The binder covered an acidic loop of a Caulobacter DUF2188 domain-containing protein, together with the flanking strands and one side of a helix. The binder was an antibody Fv, numbered here sequentially along each chain. All structures were computer models, and every binding outcome was a prediction drawn from them.

Target: MPCFVFVAPSGDGWIVRGDFDDGPLEFATGVRAEQAARDLCHRLSDAGEPVVLEIRLRNGERAGRFLFPAYLAEPTMPVALRA

Starting design: VH: EVQLVESGGGLIQPGGSLRLSCVVSGFPVDLRGISWIRQAPGKGLEWVSVIRVNGDTLYADSVKGRFTISRDSSQNTLYLQMNSLRAEDTAVYYCARLHPKGDAWGQGTLVTVSS VL: DIQMTQSPSPLSASVGDRVTITCQASQDISDYLNWYQQKPGKAPKLLIHDATTLQAGVPSRFSGSGSGTDFTFTISSLQPEDIATYYCQQDYSSTYTFGGGTKVEIK

Predicted structure:
């Protein structure tokens, strides 16, 4: 059920892949890839999707796994609630 | 309840232009990469273009320079502008979220390019 | 672009037969290979992603294997409802490509 997002090395650079896109987002550094992935996970979480972010090291080991819980977007406020 | 609905197909002469629309509901159009895929009558699937979650656009070599993908987040709609159309562009055009855990496809819209 | 070559095409088999479809990539694509089913008049449907992982709700008679350049899609016991065209598709690169398709028919 959760949206899966991962950051991994690819060639001389890094990628972000997962359930949000049908191909890699490419980055020159792991720091930039991780920041982009976390920003995306926050956007997905704010849109109501639970997200699992997995960060992988150059040696193939998993550096970490982070849960971004689902948050519901605030509904449009009815006129009666604007007081 | 994800839904993608294509429109804008029709009959056009070679060299003409046409714009396809894909109205997306059930998710924001800028939270997923969304592709155009086409299928010529009796033929296989051919990926055409994608607009990616970061806004980058990519194209198959066969359409590069002639087709432009774009999106409008306020209308939650994806577009494919097709210029300099050729007979070999004749196909059913699908918009699709090509994703392993939730692929979603529209019904397709037919584009016919014929003299 | 990465070229994807499918075989056989077409394929005829009897109900209950084991059906095998192969897909060869023009370069190493790791396991970034998906399998789609398309029934006549319908949009395609994803069956298998990342070479081996079945989509939810896909019958267990479907399976995938392989990595690198050579991939295999198998129907362990062909059923009448499996009549369709099957496509491999790579998403290793940002410019995706589909194989030519394999039409599976009951003889």
């Amino acid at each position: 059920m959760p949206c899966f997002v991962f950051v991994a090395p690819s060639g001389d650079g890094w990628i972000v892949r997962g359930d949000f896109d049908d191909g890699p987002l490419e980055f020159a550094t792991g720091v930039r890839a991780e920041q982009a992935a976390r920003d995306l996970c926050h956007r997905l979480s704010d849109a109501g999707e639970p997200v699992v972010l997995e960060i992988r090291l150059r040696n193939g080991e998993r550096a970490g796994r982070f849960l971004f819980p689902a948050y519901l977007a605030e509904p449009t406020m009815p006129v009666a609630l604007r007081a | 309840e994800v839904q993608l609905v294509e429109s804008g197909g029709g009959l056009i002469q070679p060299g003409g232009s046409l714009r396809l629309s894909c109205v997306v509901s059930g998710f924001p159009v800028d939270l997923r990469g969304i592709s155009w895929i086409r299928q010529a009558p009796g033929k296989g699937l051919e990926w055409v273009s994608v607009i990616r979650v970061n806004g980058d656009t990519l194209y198959a070599d066969s359409v590069k320079g002639r087709f432009t993908i774009s999106r409008d987040s306020s209308q939650n709609t994806l577009y494919l502008q097709m210029n300099s159309l050729r007979a070999e562009d004749t196909a059913v055009y699908y918009c699709a979220r090509l994703h392993p855990k939730g692929d979603a496809w529209g019904q397709g819209t037919l584009v016919t390019v014929s003299s | 672009d990465i070229q994807m070559t499918q075989s056989p095409s077409p394929l005829s088999a009897s109900v209950g037969d084991r059906v095998t479809i192969t897909c060869q990539a023009s370069q190493d694509i790791s396991d970034y290979l998906n399998w789609y089913q398309q029934k006549p008049g319908k949009a395609p449907k994803l069956l298998i992603h990342d070479a081996t992982t079945l989509q939810a709700g896909v019958p267990s008679r479907f399976s995938g294997s392989g990595s690198g350049t050579d991939f295999t899609f198998t129907i362990s016991s062909l059923q009448p409802e499996d009549i369709a065209t099957y496509y491999c598709q790579q998403d290793y690169s940002s410019t995706y490509t589909f194989g030519g398709g394999t039409k599976v028919e009951i003889k």

The target loop presented D19, F20, D21, D22, G23 and P24, with R17 and L25 on the strands to either side and L40, R43 and L44 on the helix. Initially the heavy chain spanned the loop and helix, while the light chain met R17 and the stretch around D22.

## Variant 1

Light-chain Y32E, in CDR-L1, was predicted to be deleterious. The tyrosine had packed against target R17. Glutamate could in principle pair with that arginine, but no reliable pose emerged, suggesting that opposite charge was a poor substitute for the ring's broad surface.

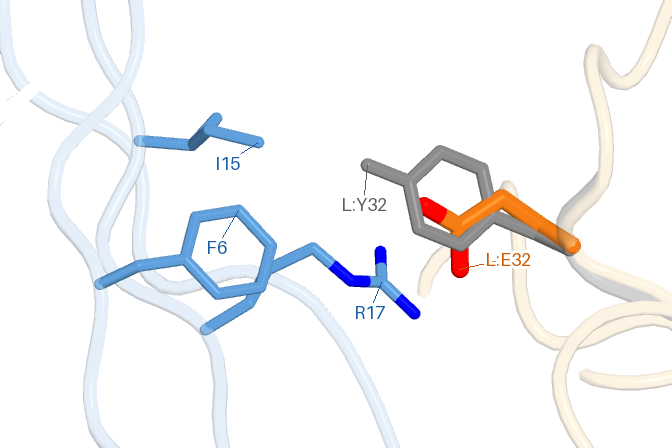
Light-chain Y32E overlaid on the earlier pose near target F6, I15 and R17, with the old side chain gray, the new one orange and target residues blue. In every panel, a dashed line is a polar contact in that particular model; the description keeps to bonds found in a majority of the models.

## Variant 2

With heavy-chain H99N/D103A and light-chain T52S, the modelled interaction got weaker. In CDR-H3, H99 had packed on target D19 and hydrogen-bonded to the backbone of D19 and F20. Neither D103, in the same loop, nor T52, in CDR-L2, had held a stable contact. The variant's placement was uncertain, and no single mutation could be blamed.

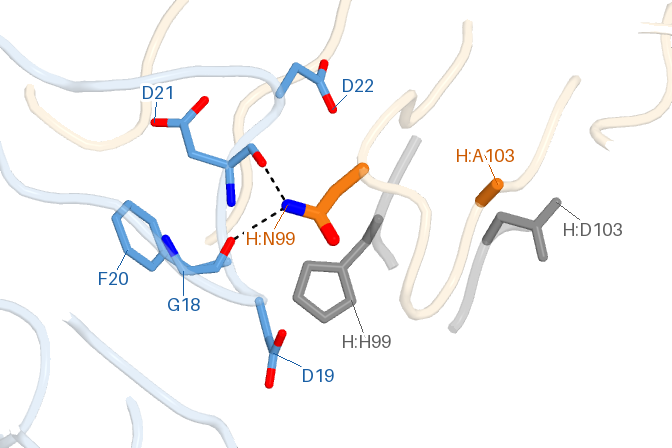
Heavy-chain H99N/D103A beside target G18 through D22.

## Variant 3

Heavy-chain L98F, in CDR-H3, made the design much less likely to bind, by the model. Leucine had rested against target D22, and with phenylalanine the complex could not be placed confidently. A rigid, nonpolar ring may have crowded the carboxylate while offering it no hydrogen bond.

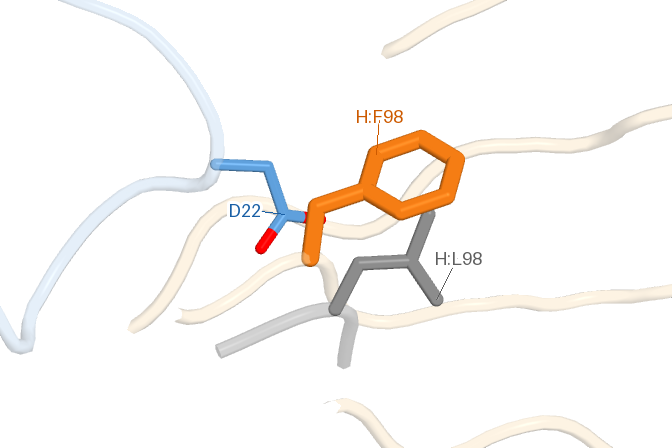
Heavy-chain L98F and target D22.

## Variant 4

Predicted affinity fell sharply with heavy-chain V53A, in CDR-H2. Valine had nestled among target F20, L25 and L40 while its backbone hydrogen-bonded to D21. Alanine gave no dependable pose, probably because it left this hydrophobic patch underfilled.

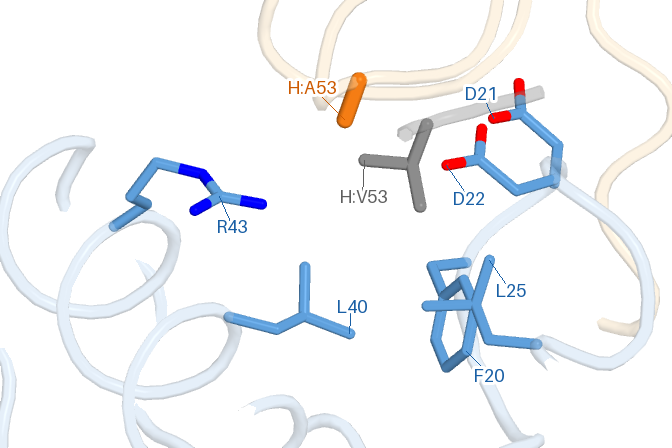
Heavy-chain V53A among target F20, D21, L25 and L40.

## Variant 5

Light-chain S93W, in CDR-L3, was predicted to be severely damaging. Serine had only grazed target P24, so there was little contact to lose. The model found no convincing arrangement with tryptophan, whose bulk may not have fitted this edge of the interface.

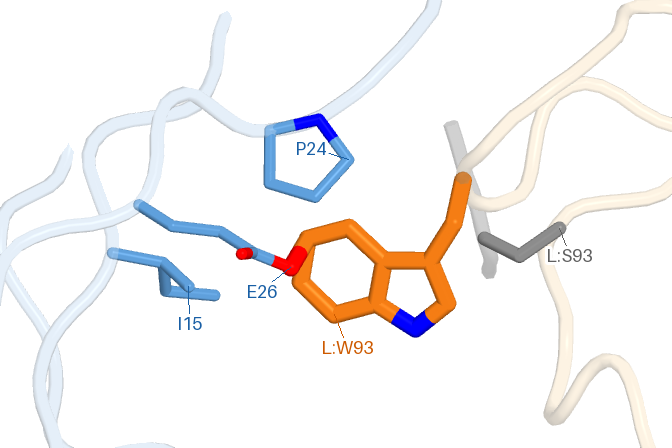
Light-chain S93W near target I15, P24 and E26.

## Variant 6

Heavy-chain L31H with light-chain Y32H/D91N weakened the modelled interaction greatly. L31, in CDR-H1, had packed on target R43 and L44. On the light chain, Y32 had lain against R17, while D91, in CDR-L3, had held it by a salt bridge and a backbone hydrogen bond. The mutations altered both ends of the interface and left no trustworthy pose, so their effects could not be separated.

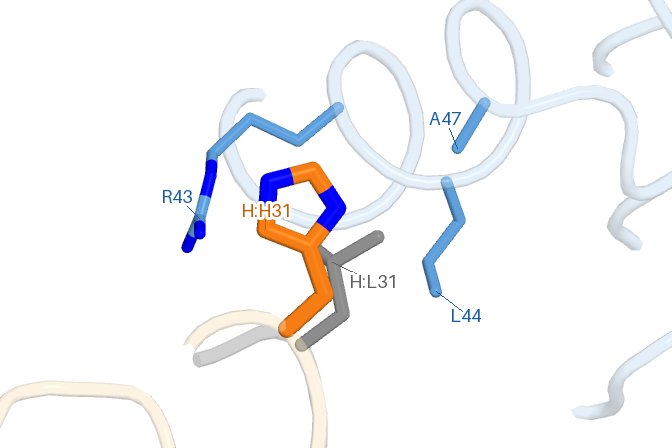
Heavy-chain L31H overlaid on the earlier pose beside target R43, L44 and A47.

## Variant 7

Heavy-chain R52H/H99N/P100R was predicted to be beneficial and became the working design. In CDR-H2, R52 had salt-bridged target D21 and hydrogen-bonded to the backbone of G23 and P24. Histidine gave up those bonds, but hydrogen-bonded to D21 and still packed on D21 and L25. N99 kept the contacts with D19 and lost the bond to F20. In CDR-H3, R100 replaced a proline with no lasting contact and lay near the like charge of target R17. These contacts did not explain the gain, and no one mutation could be credited.

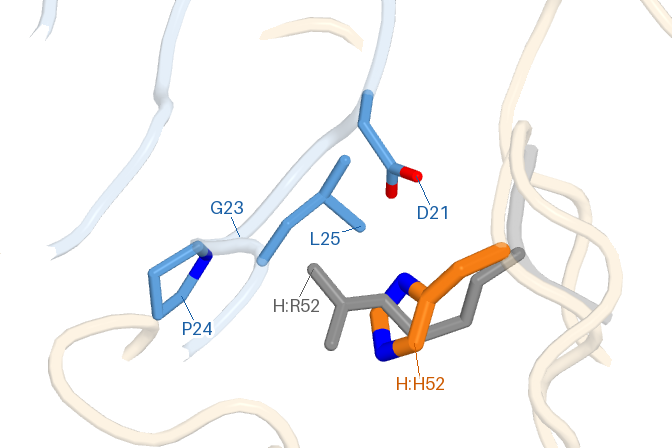
Heavy-chain R52H with target D21, G23, P24 and L25.

## Variant 8

Heavy-chain H52R/R100P with light-chain Y96S left predicted affinity about level. R52 recovered its salt bridge to target D21 and its bonds to the G23 and P24 backbone, and P100 removed the like charge near R17. In CDR-L3, serine lost tyrosine's hold on D21, D22 and G23, while light-chain Y92 gained a backbone hydrogen bond to R17. Gains and losses may have cancelled, and the working design was unchanged.

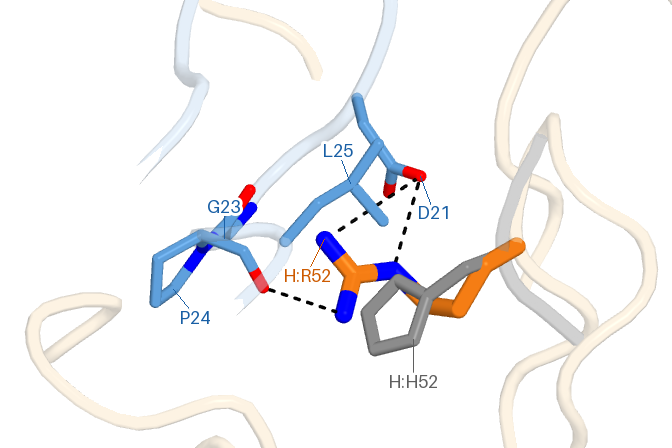
Heavy-chain H52R with target D21, G23, P24 and L25.

## Variant 9

The design was more likely to bind, by the model, with heavy-chain L98R, which was carried forward. Leucine had packed on target D22 and hydrogen-bonded to it through the backbone. Arginine kept the packing and formed a salt bridge in place of that bond. Unlike phenylalanine, its flexible, charged side chain apparently complemented the carboxylate.

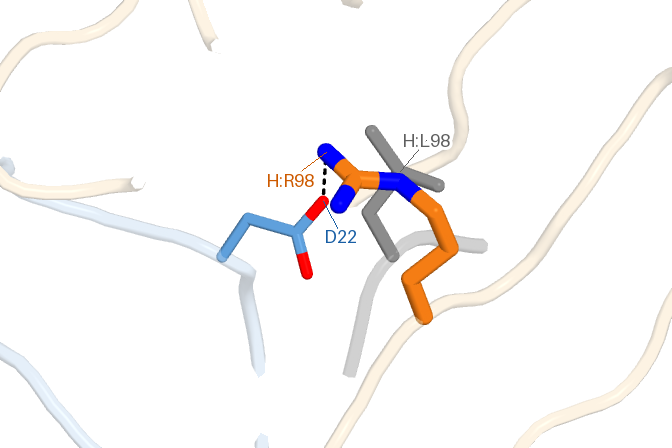
Heavy-chain L98R and target D22.

## Variant 10

Heavy-chain P28A, in CDR-H1, was predicted to be neutral and was not kept. Neither residue engaged the target consistently. Heavy-chain S35 gained a hydrogen bond to target D22, and R98 one to its backbone, without any clear benefit.

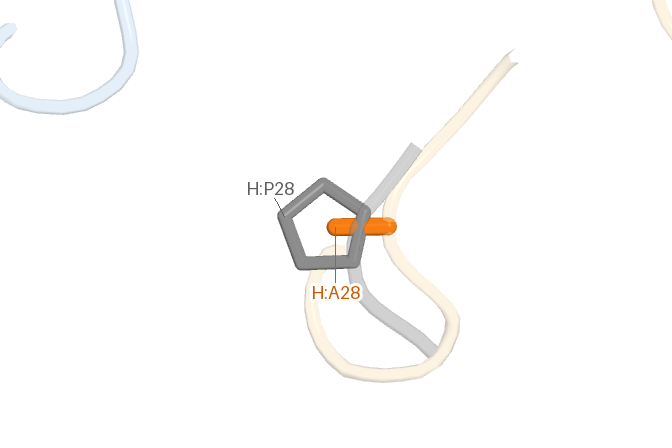
Heavy-chain P28A, with no target residue close enough to be drawn.

## Variant 11

Heavy-chain G33W, in CDR-H1, lowered predicted affinity steeply. Glycine had made a backbone-to-backbone hydrogen bond with target F20. Tryptophan packed on D21, D22 and L25 instead, while heavy-chain H52 lost D21 and V53 lost F20. New contacts from heavy-chain S35 to D22 and R100 to D19 did not compensate. The ring seemed to disrupt a close approach that glycine had allowed.

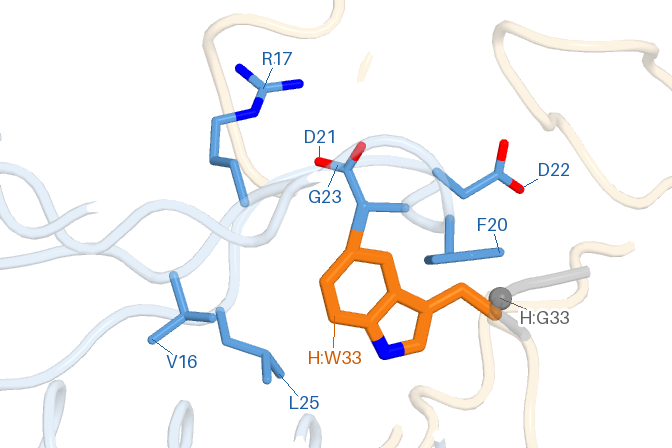
Heavy-chain G33W near target F20, D21, D22 and L25.

## Variant 12

The modelled interaction became far weaker with heavy-chain H52E. Histidine had hydrogen-bonded to target D21 and packed on D21 and L25, whereas glutamate yielded no credible pose. Arginine and histidine could both donate a hydrogen bond to D21, and a second carboxylate probably repelled it.

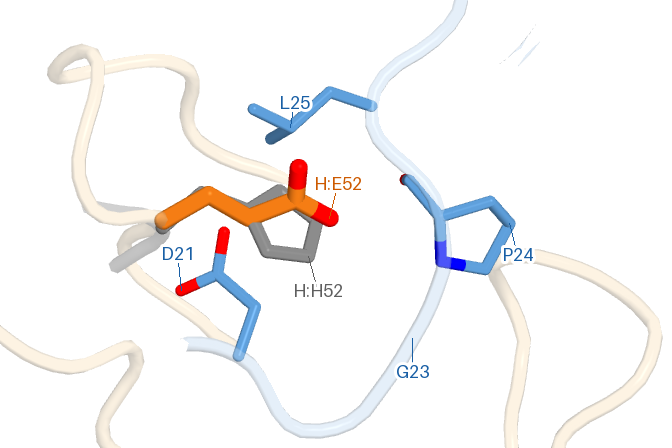
Heavy-chain H52E with target D21, G23, P24 and L25.

## Variant 13

Light-chain Y32G was predicted to be strongly deleterious. Glycine lost the packing on target R17. Light-chain D91 also lost its backbone hydrogen bond to R17, and Y96 its bond to the G23 backbone, although heavy-chain S35 gained one to D22. Together with the glutamate result, this suggested that the tyrosine ring supported the light chain's hold around R17.

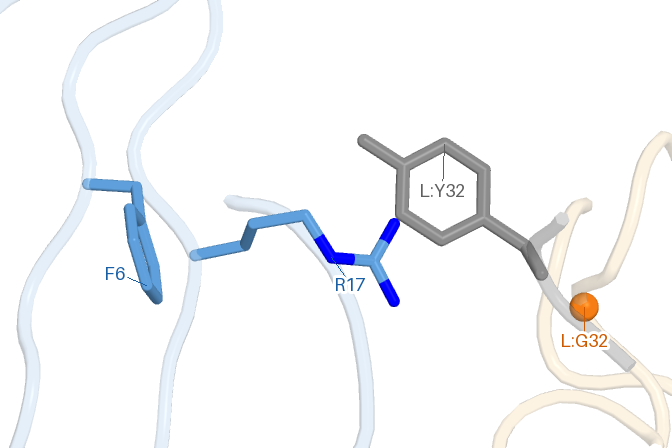
Light-chain Y32G near target F6 and R17.

## Variant 14

Heavy-chain G33Y left the design far less likely to bind, by the model. Glycine's backbone had bonded to that of target F20, but with tyrosine no pose could be trusted. As with tryptophan, there was probably too little room for a ring.

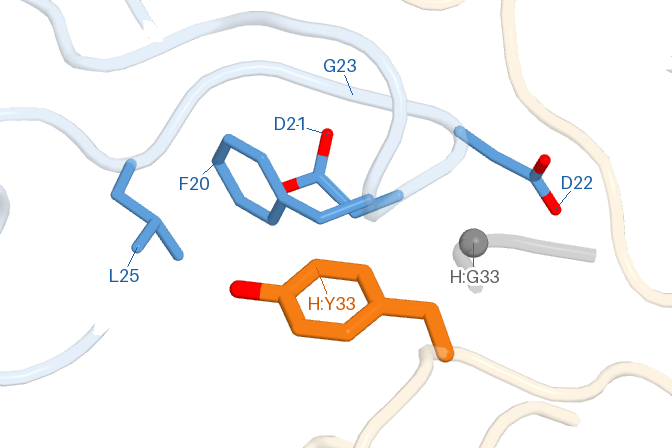
Heavy-chain G33Y near target F20, D21, D22 and L25.

## Variant 15

Predicted affinity rose with light-chain Q89Y, in CDR-L3, and this became the working design. Glutamine had made no persistent contact, whereas the longer tyrosine hydrogen-bonded to target D22. The pose also shifted: heavy-chain R100 left the vicinity of R17, salt-bridged D19 and packed on M1 and D19. Heavy-chain K101 lost its packing on D19, and light-chain D91 its backbone bond to R17. The gain plausibly came from both the new hydrogen bond and the better charge pairing.

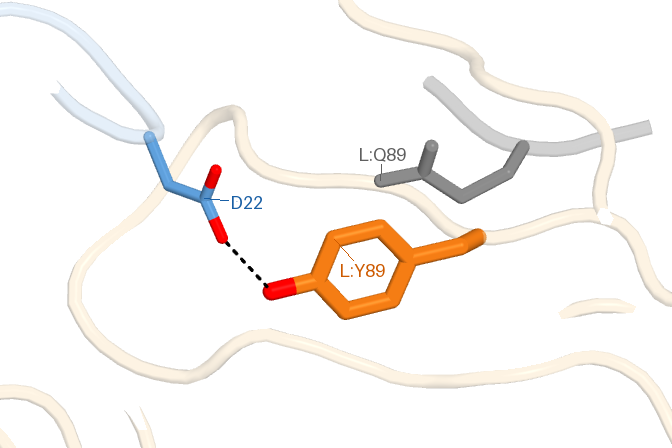
Light-chain Q89Y and target D22.

## Variant 16

Heavy-chain R98T was predicted to be tolerated, with no clear gain, so arginine stayed. Threonine replaced the salt bridge to target D22 with side-chain and backbone hydrogen bonds. Heavy-chain N99 gained packing on D19 and D21, and R100 traded M1 for G18. Light-chain D31 lost a salt bridge to R17, and Y32 its packing on G23. A polar partner for D22 apparently sufficed, even without a charge.

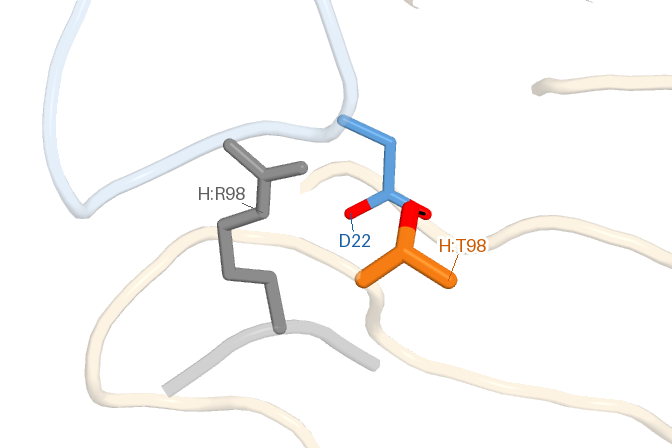
Heavy-chain R98T beside target D22, with the old binder overlaid on the new pose.

## The resulting design

The best design overall was variant 15, carrying heavy-chain R52H/L98R/H99N/P100R and light-chain Q89Y. Its interface was modelled with confidence, and it was predicted to be far more likely to bind than the starting design.

Final design: VH: EVQLVESGGGLIQPGGSLRLSCVVSGFPVDLRGISWIRQAPGKGLEWVSVIHVNGDTLYADSVKGRFTISRDSSQNTLYLQMNSLRAEDTAVYYCARRNRKGDAWGQGTLVTVSS VL: DIQMTQSPSPLSASVGDRVTITCQASQDISDYLNWYQQKPGKAPKLLIHDATTLQAGVPSRFSGSGSGTDFTFTISSLQPEDIATYYCYQDYSSTYTFGGGTKVEIK

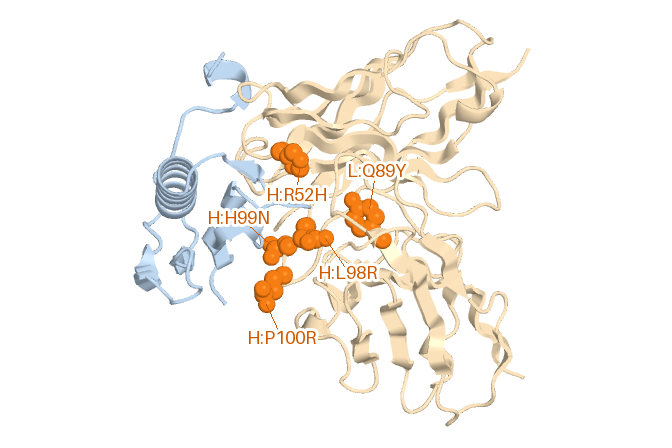
The final complex, with the target pale blue, the binder pale orange and side chains that differ from the start shown as orange spheres.

## What the target wanted

The predictions favored hydrogen-bond donors and positive charges around the target's acidic loop. D22 suited arginine or threonine at heavy-chain 98 and tyrosine at light-chain 89. D21 suited histidine or arginine at heavy-chain 52, and D19 paired with heavy-chain R100 in the final pose.

They also favored glycine at heavy-chain 33, against the F20 backbone, and valine at heavy-chain 53, in the hydrophobic patch by F20 and L40. Target R17 was best met by the ring of light-chain Y32, with salt bridges from light-chain D31 and D50. Heavy-chain D30, L31 and R32 engaged target R43, L44 and E49, though none was tested alone.

The predictions disfavored large rings at heavy-chain 33 and 98 or light-chain 93, an acid facing target D21, shrinking heavy-chain V53, and removing the ring of light-chain Y32.